Biochemist: Our target is a bacterial heme-binding protein, and the chain here may be only one domain of it. What does the site look like, and what are we bringing to it? The target sequence is: MFDSRWAFSALASFVLATLTAGPLLAQPRGIPTPPPGPTMEQALSALDAARRAADTAGVKLSCAVVDSRGDLIALARMDGARFYTTDVARGKAALSAMFGQPSGNLGPFASSPAFENFNEAAQTPLYPFQGALPITRNGETIGAMGCSGAASQQDEDAVSAALDRF

Structural biologist: The site joins helix and loop surfaces. Phe83, Tyr84, Asp87 and Val88 lie on one helical stretch, and Ser111, Glu116 and Asn119 are also helical. Pro125, Tyr127 and Phe129 come from a loop, with Ser152 nearby. So it offers aromatic surface edged with polar and acidic groups.

Biochemist: The binder is a nanobody, numbered straight along the chain rather than by an antibody scheme. The starting sequence is: QVQLQESGGGLVQAGGSLRLSCAASGSIFVILIMGWYRQAPGKQRELVAHSSLEGDTGYADSVKGRFTISRDNAKNTVYLQMNSLKPEDTAVYYCNAYEYTSTGRMERYWGQGTQVTVSS

A model of the two together, with the target as the first chain:
Amino acid sequence: MFDSRWAFSALASFVLATLTAGPLLAQPRGIPTPPPGPTMEQALSALDAARRAADTAGVKLSCAVVDSRGDLIALARMDGARFYTTDVARGKAALSAMFGQPSGNLGPFASSPAFENFNEAAQTPLYPFQGALPITRNGETIGAMGCSGAASQQDEDAVSAALDRF
Amino acid sequence: QVQLQESGGGLVQAGGSLRLSCAASGSIFVILIMGWYRQAPGKQRELVAHSSLEGDTGYADSVKGRFTISRDNAKNTVYLQMNSLKPEDTAVYYCNAYEYTSTGRMERYWGQGTQVTVSS
């Protein structure tokens, strides 16, 4: 015949199992799955490809890869690139991702009051100059890459050299 | 903080020219973009032209070929050469600057504005 100590031990074992197995390994519930987009591995490969293109051209750049929302995936500043080029590269990339176009094509949009509203609401200041290209998969924009630090065509050329890494 | 002072506005006949200047002063770190906006009565403020630190330029379609922006980075000064002026160019012209601050934030500054009036 089982006594209260045996029933209490069974309850304690159940409680102990829940305490030892539970919250230390639990992922936060309700956090959205990130949108489909460039992987970190693809972004790092693309940043290295852009670095090699910049080396060949004799220029120093910062480059950024963002997802379709303009959220940062990876950013690198080459040695000798000016410190502000990181945020400029990110701002070009975010703009390109939001509109699915080269950042250099968005000059007419930047002339509108609507651009000012988007820029004030953006997570990072948008930079409406050449140097970023959208990343596409199956006709859909999944992110963008942007560079800054040289002439704007050289910035865009470095991105163009890296796009096959996505 | 950054202060912007415009000059060069005024009254001009259609087909004439004006040159606007804007000098930035105060506590300046790095000004990434300088530009000109305009606002006519009853309209929203719109970008006219801007220039990046690297020398890229952008223009509104309505002024392309007539207006030229230029920038002196050493003086933190931007200019707008306005040629072939039309009555529809009549507006208050505002200087704007986008500063990369020493804390790594981008901050935006506006001048007081200068009136440009183009008579027919």
């Amino acid at each position: 015949m089982f006594d209260s100590r045996w029933a209490f031990s069974a309850l304690a074992s159940f409680v102990l199992a829940t305490l030892t197995a539970g919250p230390l390994l639990a992922q936060p519930r309700g956090i959205p799955t990130p949108p489909p987009g460039p992987t970190m591995e693809q972004a790092l490969s693309a940043l290295d490809a852009a670095r090699r293109a910049a080396d060949t051209a004799g220029v120093k750049l910062s480059c950024a890869v963002v997802d379709s929302r303009g959220d940062l995936i990876a950013l690198a500043r080459m040695d000798g690139a000016r410190f502000y080029t990181t945020d400029v590269a990110r701002g070009k990339a975010a703009l390109s991702a939001m509109f699915g176009q080269p950042s250099g094509n968005l000059g007419p949009f930047a002339s509108s009051p609507a651009f000012e509203n988007f820029n004030e609401a953006a997570q990072t200041p948008l930079y409406p100059f050449q140097g970023a290209l959208p990343i596409t998969r199956n006709g859909e924009t999944i992110g963008a890459m942007g560079c800054s630090g040289a002439a704007s065509q050289q910035d865009e050329d470095a991105v163009s050299a890296a796009l096959d890494r996505f | 903080q950054v202060q912007l002072q415009e000059s060069g506005g005024g009254l001009v006949q259609a087909g004439g020219s004006l040159r606007l200047s804007c000098a930035a002063s105060g506590s300046i770190f790095v000004i990434l973009i300088m530009g000109w906006y305009r606002q006519a009565p009853g309209k929203q403020r719109e970008l006219v032209a801007h220039s990046s630190l690297e020398g890229d330029t952008g223009y509104a379609d309505s002024v392309k070929g007539r207006f030229t922006i230029s920038r002196d980075n050493a003086k933190n000064t931007v200019y707008l050469q306005m040629n072939s002026l039309k009555p529809e160019d009549t507006a208050v012209y505002y200087c704007n600057a986008y500063e990369y601050t020493s804390t790594g934030r981008m901050e935006r500054y506006w001048g007081q504005g200068t009136q440009v009036t183009v008579s027919s």

Structural biologist: All three of its CDRs touch the target, with some help from the framework. Bear in mind that the structures and the effects we discuss are all computed by a structure prediction model; no experiment has confirmed any of them.

Biochemist: Let's begin in CDR2 with T57F. Thr57 sits at the edge, just grazing the target's Phe129. What is the net effect on binding?

Structural biologist: No net effect is predicted, so the start remains the current lead. Phe57 makes no lasting contact with the target. The added aromatic bulk probably finds no partner there.

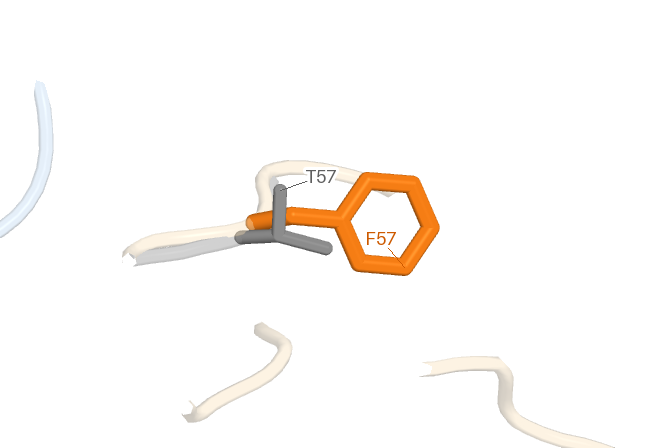
Close-up of T57F, with the old side chain gray and the new one orange; no target residue is close enough to be drawn. In every panel, a dashed line is a polar contact in that particular model; the discussion ignores those that don't recur across predictions.

Biochemist: Next is S52L, also in CDR2, where Ser52 packs against the target's Phe129. Stronger or weaker?

Structural biologist: Much weaker, by prediction, so Ser52 stays. Leu52 still packs on Phe129, but elsewhere the binder's Tyr100 loses its packing on Tyr84 and Met106 its packing on Asp87. Perhaps the larger side chain disturbs its surroundings, though the contacts don't prove it.

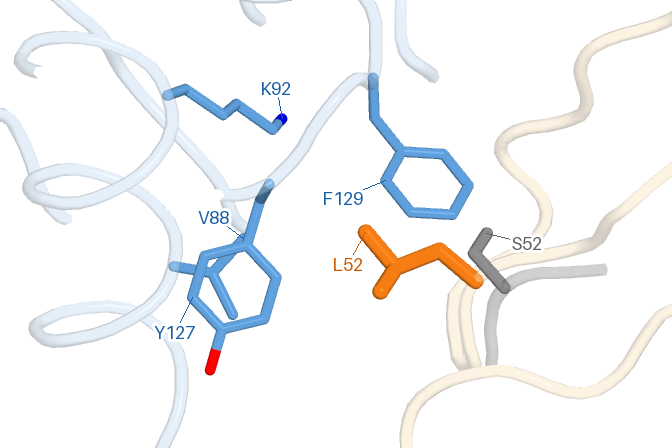
Close-up of S52L with the target's Val88, Lys92, Tyr127 and Phe129.

Biochemist: Now a pair: F29W in CDR1 and R108T in CDR3. Phe29 packs on the target's Phe83, and Arg108 forms a salt bridge with Glu116. Does the pair raise binding?

Structural biologist: It doesn't; predicted binding falls a long way, and neither mutation is kept. Trp29 still packs on Phe83, while Thr108 has no steady contact and the salt bridge is gone. Uncharged threonine cannot replace that charge pairing, but the two mutations came together, so the blame can't be assigned.

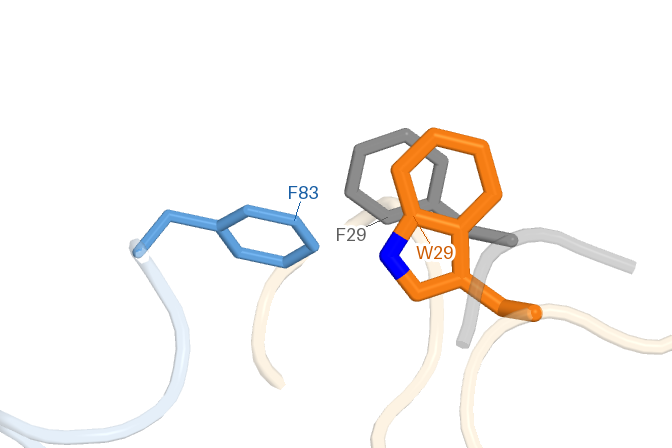
Close-up of F29W beside the target's Phe83.

Biochemist: Consider D56R in CDR2. Asp56 packs on Phe129 and hydrogen-bonds to Ser152. Does the change tighten or loosen the complex?

Structural biologist: It loosens the modelled complex severely, and Asp56 stays. The model no longer places the binder reliably, so there are no new contacts worth reading. Swapping a small acid for a long, positively charged side chain probably doesn't suit this spot.

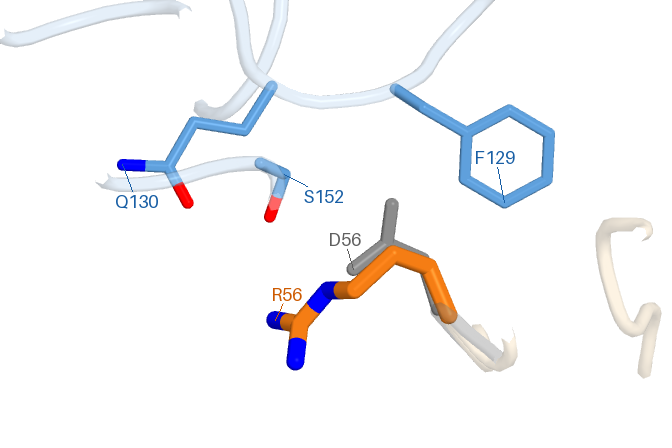
Close-up of D56R, laid onto the earlier design's pose, with the target's Phe129, Gln130 and Ser152.

Biochemist: Two positions along is G58N. Gly58 has no steady contact with the target. What is the net effect?

Structural biologist: A net gain in predicted binding, so G58N joins the current lead. Asn58 packs on Gly107, and its side chain hydrogen-bonds to the backbone of Pro128. Glycine has no side chain to offer, so a small polar one plausibly accounts for the gain.

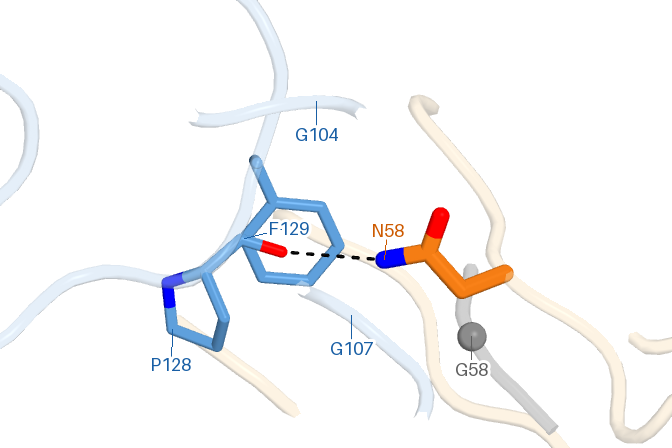
Close-up of G58N with the target's Gly104, Gly107, Pro128 and Phe129.

Biochemist: What about N58L together with Y98P? Tyr98, in CDR3, hydrogen-bonds to the target's Asn119. Stronger or weaker?

Structural biologist: Far weaker in the prediction, so Asn58 and Tyr98 both remain. Leu58 keeps the packing on Gly107 but loses the hydrogen bond to Pro128, and Pro98 has no steady contact. Each new side chain is nonpolar and gives up a hydrogen bond, which may explain the drop, but their shares can't be separated.

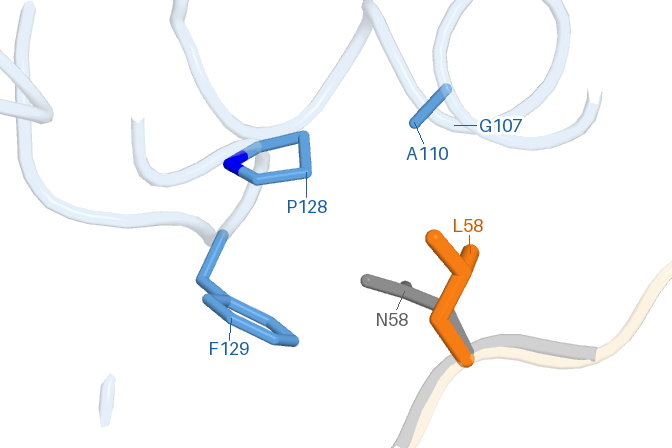
Close-up of N58L, with the old binder laid onto the new pose, beside the target's Gly107, Ala110, Pro128 and Phe129.

Biochemist: D56N and Y100F are a gentler pair. Tyr100, in CDR3, packs on Phe83, Tyr84 and Asp87 and also hydrogen-bonds to Asp87. Does the variant raise binding?

Structural biologist: It doesn't; the model expects weaker binding, and the current lead is unchanged. Asn56 keeps both of Asp56's contacts. Phe100 keeps the packing but, lacking the hydroxyl, loses the hydrogen bond to Asp87. That loss may contribute, though the loss of charge at position 56 could matter too.

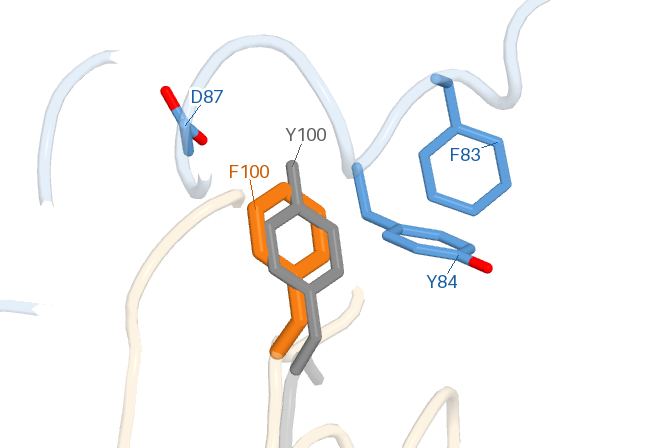
Close-up of Y100F with the target's Phe83, Tyr84 and Asp87.

Biochemist: Then N58R with Y100T. Tighter or looser?

Structural biologist: Much looser in the model, so neither is adopted. Arg58 still packs on Gly107 but exchanges the Pro128 hydrogen bond for one to the backbone of Gly104. Thr100 only brushes Tyr84 and Tyr127. The whole binder also shifts, and Ile33 loses Tyr127. Threonine is too small to replace tyrosine's aromatic surface, a likely part of the problem but not a proven one.

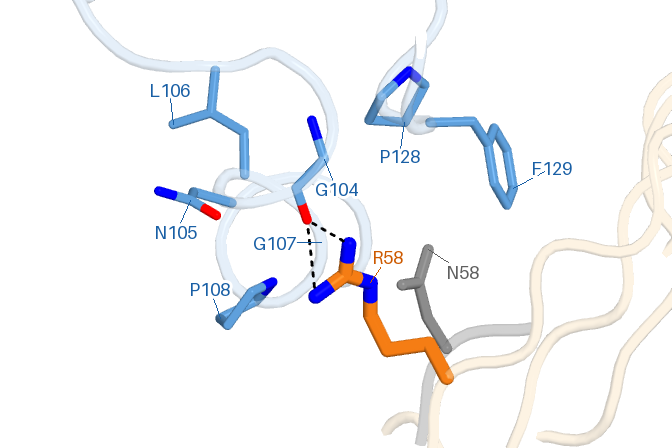
Close-up of N58R with the target's Gly104, Asn105, Leu106, Gly107, Pro108, Pro128 and Phe129.

Biochemist: R108Y is a single mutation at the salt bridge to Glu116. What is its net effect?

Structural biologist: None to speak of: predicted binding is about equal, and the lead keeps Arg108. The salt bridge disappears, and Tyr108 only skims Phe115 and Asn119. The model seems to tolerate losing this charge pairing, at least when tyrosine takes its place.

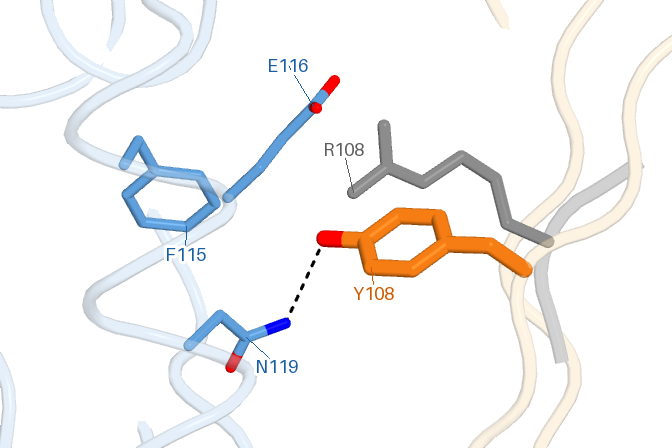
Close-up of R108Y with the target's Phe115, Glu116 and Asn119.

Biochemist: On to L32Q in CDR1 with M106L in CDR3. Leu32 packs on Tyr84, Val88 and Tyr127; Met106 packs on Asp87 and Pro125. Stronger or weaker?

Structural biologist: Weaker by a wide margin, the model predicts, and both original residues stay. Gln32 loses Tyr127, and Leu106 loses Asp87. A polar glutamine is probably a poorer match for the greasy surface around Leu32, but the pair doesn't isolate that effect.

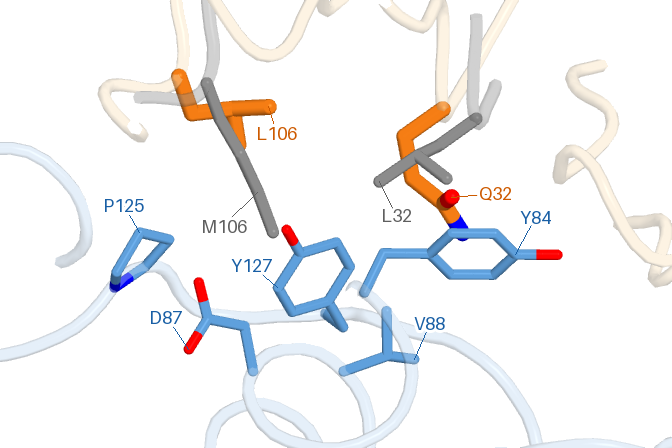
Close-up of L32Q and M106L with the target's Tyr84, Asp87, Val88, Pro125 and Tyr127.

Biochemist: Here is another pair, S51V and Y100N. Ser51, in CDR2, makes only slight contact with Phe129. Does the pair raise binding?

Structural biologist: It doesn't; predicted binding is flat, and the lead stands. Val51 touches Phe129 as lightly as serine did. Asn100 gives up tyrosine's packing but keeps the hydrogen bond to Asp87. Keeping that polar contact may offset the lost aromatic surface, though S51V could also be compensating.

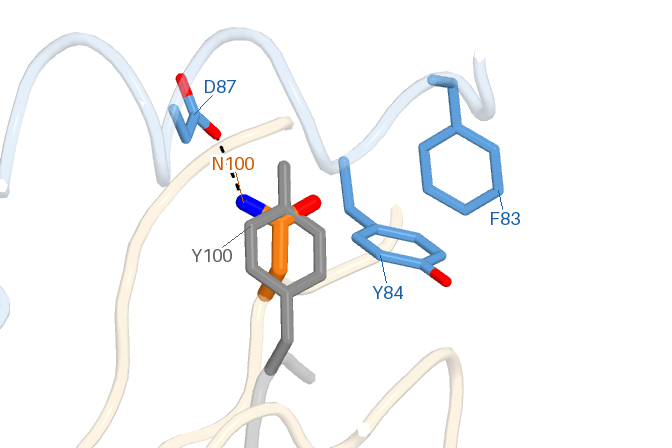
Close-up of Y100N with the target's Phe83, Tyr84 and Asp87.

Biochemist: Try I33R in CDR1 with D56S. Ile33 packs on Tyr127 and Phe129. Does this tighten or loosen the complex?

Structural biologist: It loosens the modelled complex, so Ile33 and Asp56 remain. Arg33 gains a salt bridge with Glu116 and keeps Phe129, but loses Tyr127. Ser56 also keeps Phe129, while its hydrogen bond moves from Ser152 to the backbone of Gln130. Tyr98 loses Asn119 as well. The new charge pairing evidently doesn't make up for the pair's combined cost.

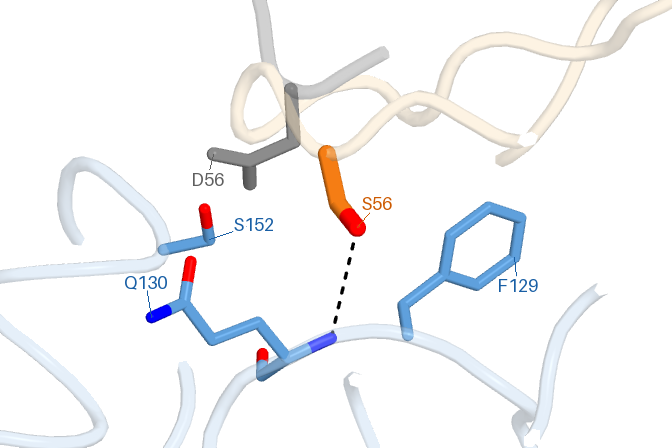
Close-up of D56S with the target's Phe129, Gln130 and Ser152.

Biochemist: I33L and S52D look modest by comparison. What is the net effect?

Structural biologist: A net loss in predicted binding, and neither is carried forward. Leu33 and Asp52 keep the packing of the residues they replace. However, Asn58 loses both Gly107 and the Pro128 hydrogen bond. That loss fits the result, but the contacts don't show which mutation causes it.

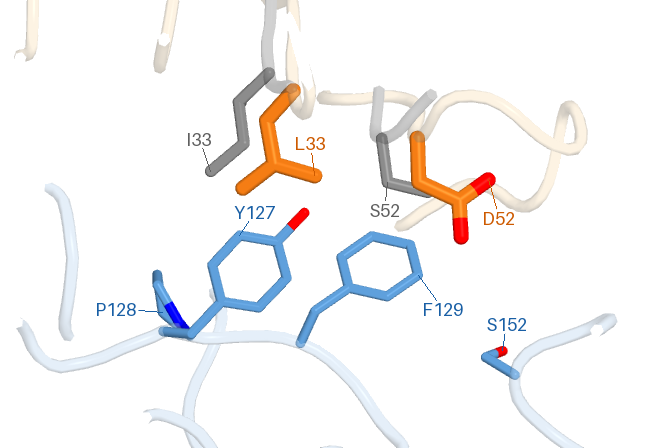
Close-up of I33L and S52D with the target's Tyr127, Pro128, Phe129 and Ser152.

Biochemist: Now L53I with M106V. Leu53, in CDR2, packs on the target's Tyr84. Stronger or weaker?

Structural biologist: Stronger, by prediction, so both mutations join G58N in the current lead. Ile53 still packs on Tyr84, and Val106 keeps Pro125 but not Asp87. Nearby, Glu54 gains a salt bridge with Lys92 and a side-chain hydrogen bond to the backbone of Gly149. Those gains may help, but neither mutation can claim the credit alone.

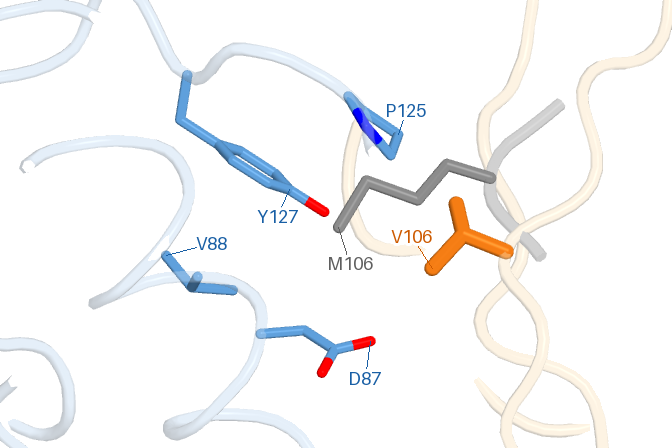
Close-up of M106V with the target's Asp87, Val88, Pro125 and Tyr127.

Biochemist: With valine now at 106, what about N58Y plus V106Q? Does it raise binding?

Structural biologist: No, the prediction is a drop, and the lead keeps Asn58 and Val106. Tyr58 packs on Pro108 instead of Gly107 and loses the Pro128 hydrogen bond. Gln106 packs on Pro125 and Tyr127. The binder shifts, costing His50 its contact with Phe129 and Ile33 its contact with Tyr127. Tyrosine's bulk at 58 may drive the shift, but that is unproven.

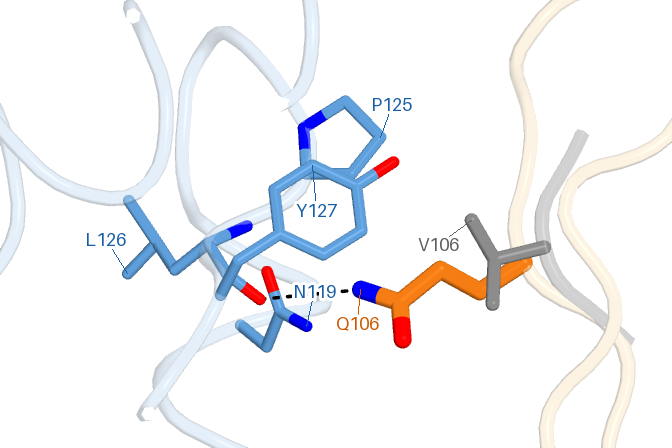
Close-up of V106Q, with the old binder laid onto the new pose, beside the target's Asn119, Pro125, Leu126 and Tyr127.

Biochemist: E54I and D56V replace two CDR2 acids with greasy residues. In the current lead, Glu54 pairs with Lys92, though it also sits near the like-charged Asp155. Tighter or looser?

Structural biologist: Far looser, according to the model, so both acids stay. The binder's placement is no longer reliable, and the new contacts can't be interpreted. Neither isoleucine nor valine can form the side-chain salt bridge or hydrogen bonds those acids made, which probably hurts.

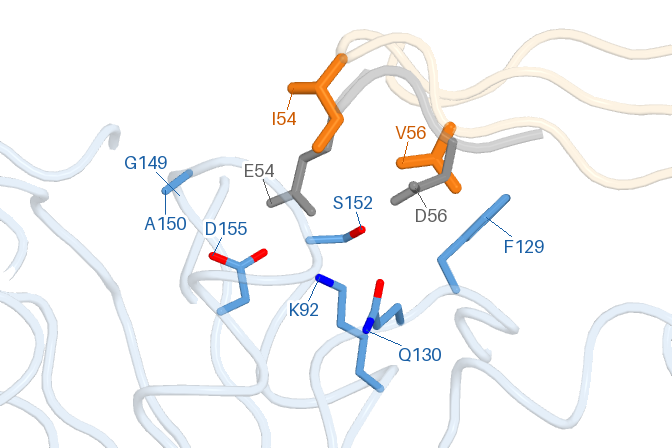
Close-up of E54I and D56V, laid onto the earlier design's pose, with the target's Lys92, Phe129, Gln130, Gly149, Ala150, Ser152 and Asp155.

Biochemist: Let's return to CDR1 with F29S, alongside I53R in CDR2. What is the net effect?

Structural biologist: A net gain in predicted binding, so both enter the current lead. Ser29 barely reaches Phe83. Arg53 keeps the packing on Tyr84 and adds a hydrogen bond to it, while Glu54 loses Lys92 and Ser148. Arginine's length and polarity may let it do both jobs at Tyr84, but the pair doesn't isolate its effect.

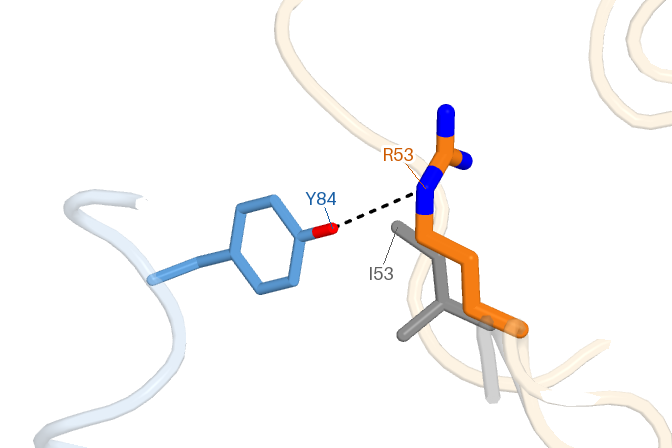
Close-up of I53R with the target's Tyr84.

Biochemist: And D56Y with R108Y? Stronger or weaker?

Structural biologist: Much weaker in the prediction, so Asp56 and Arg108 are retained. The model gives no dependable placement for this variant. R108Y alone was neutral in an earlier lead, so suspicion falls on D56Y, where a bulky aromatic replaces a small acid. The changed background leaves some doubt.

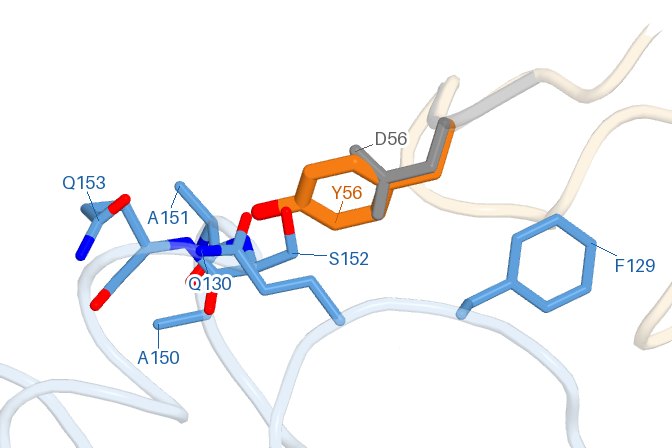
Close-up of D56Y, laid onto the earlier design's pose, with the target's Phe129, Gln130, Ala150, Ala151, Ser152 and Gln153.

Biochemist: So which design finishes as the overall best?

Structural biologist: The lead carrying F29S, L53R, G58N and M106V, which is predicted to bind far better than the start. Its sequence is: QVQLQESGGGLVQAGGSLRLSCAASGSISVILIMGWYRQAPGKQRELVAHSSREGDTNYADSVKGRFTISRDNAKNTVYLQMNSLKPEDTAVYYCNAYEYTSTGRVERYWGQGTQVTVSS

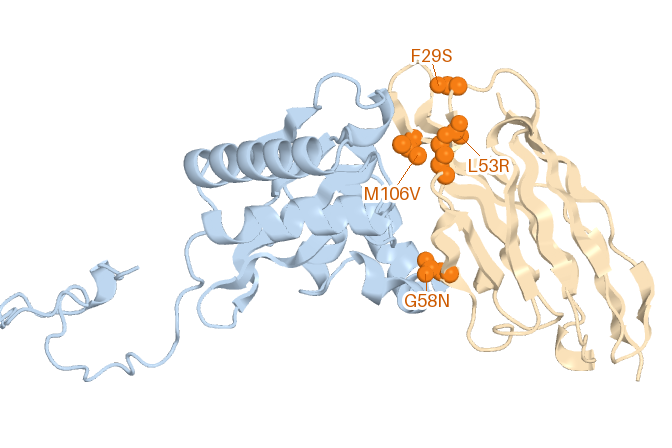
The whole final complex, with the target pale blue, the binder pale orange and the side chains that differ from the start as orange spheres.

Biochemist: What, then, does this target want from a binder?

Structural biologist: The predictions favor a small acid at 56, packing on Phe129 and hydrogen-bonding to Ser152. Every replacement there lost, though only D56R was tested alone. At 58 they favor asparagine, which reaches Gly107 and the backbone of Pro128; leucine, arginine and tyrosine all appeared in losing pairs.

Around the aromatic patch, keep Leu32 and Ile33 as greasy contacts to Tyr84, Val88, Tyr127 and Phe129, and keep Ser52 small. The evidence against S52L is direct; for 32 and 33 it comes only from pairs. At 53, a side chain that packs on Tyr84 is favored, and arginine can add a hydrogen bond. Valine at 106 appears in a winning pair, while leucine and glutamine appear in losing ones.

Some contacts look more negotiable. Phe29 can give way to serine in the right company, and the Arg108 salt bridge can be lost to tyrosine without a predicted penalty. Tyr100 is less clear: asparagine was neutral beside S51V, whereas phenylalanine and threonine sat in losing pairs. Tyr98's hydrogen bond to Asn119 is worth keeping, although its only replacement, proline, was never tested alone.

Above all, avoid bulk or positive charge at 56, and don't assume that a larger side chain helps: T57F added bulk and gained nothing.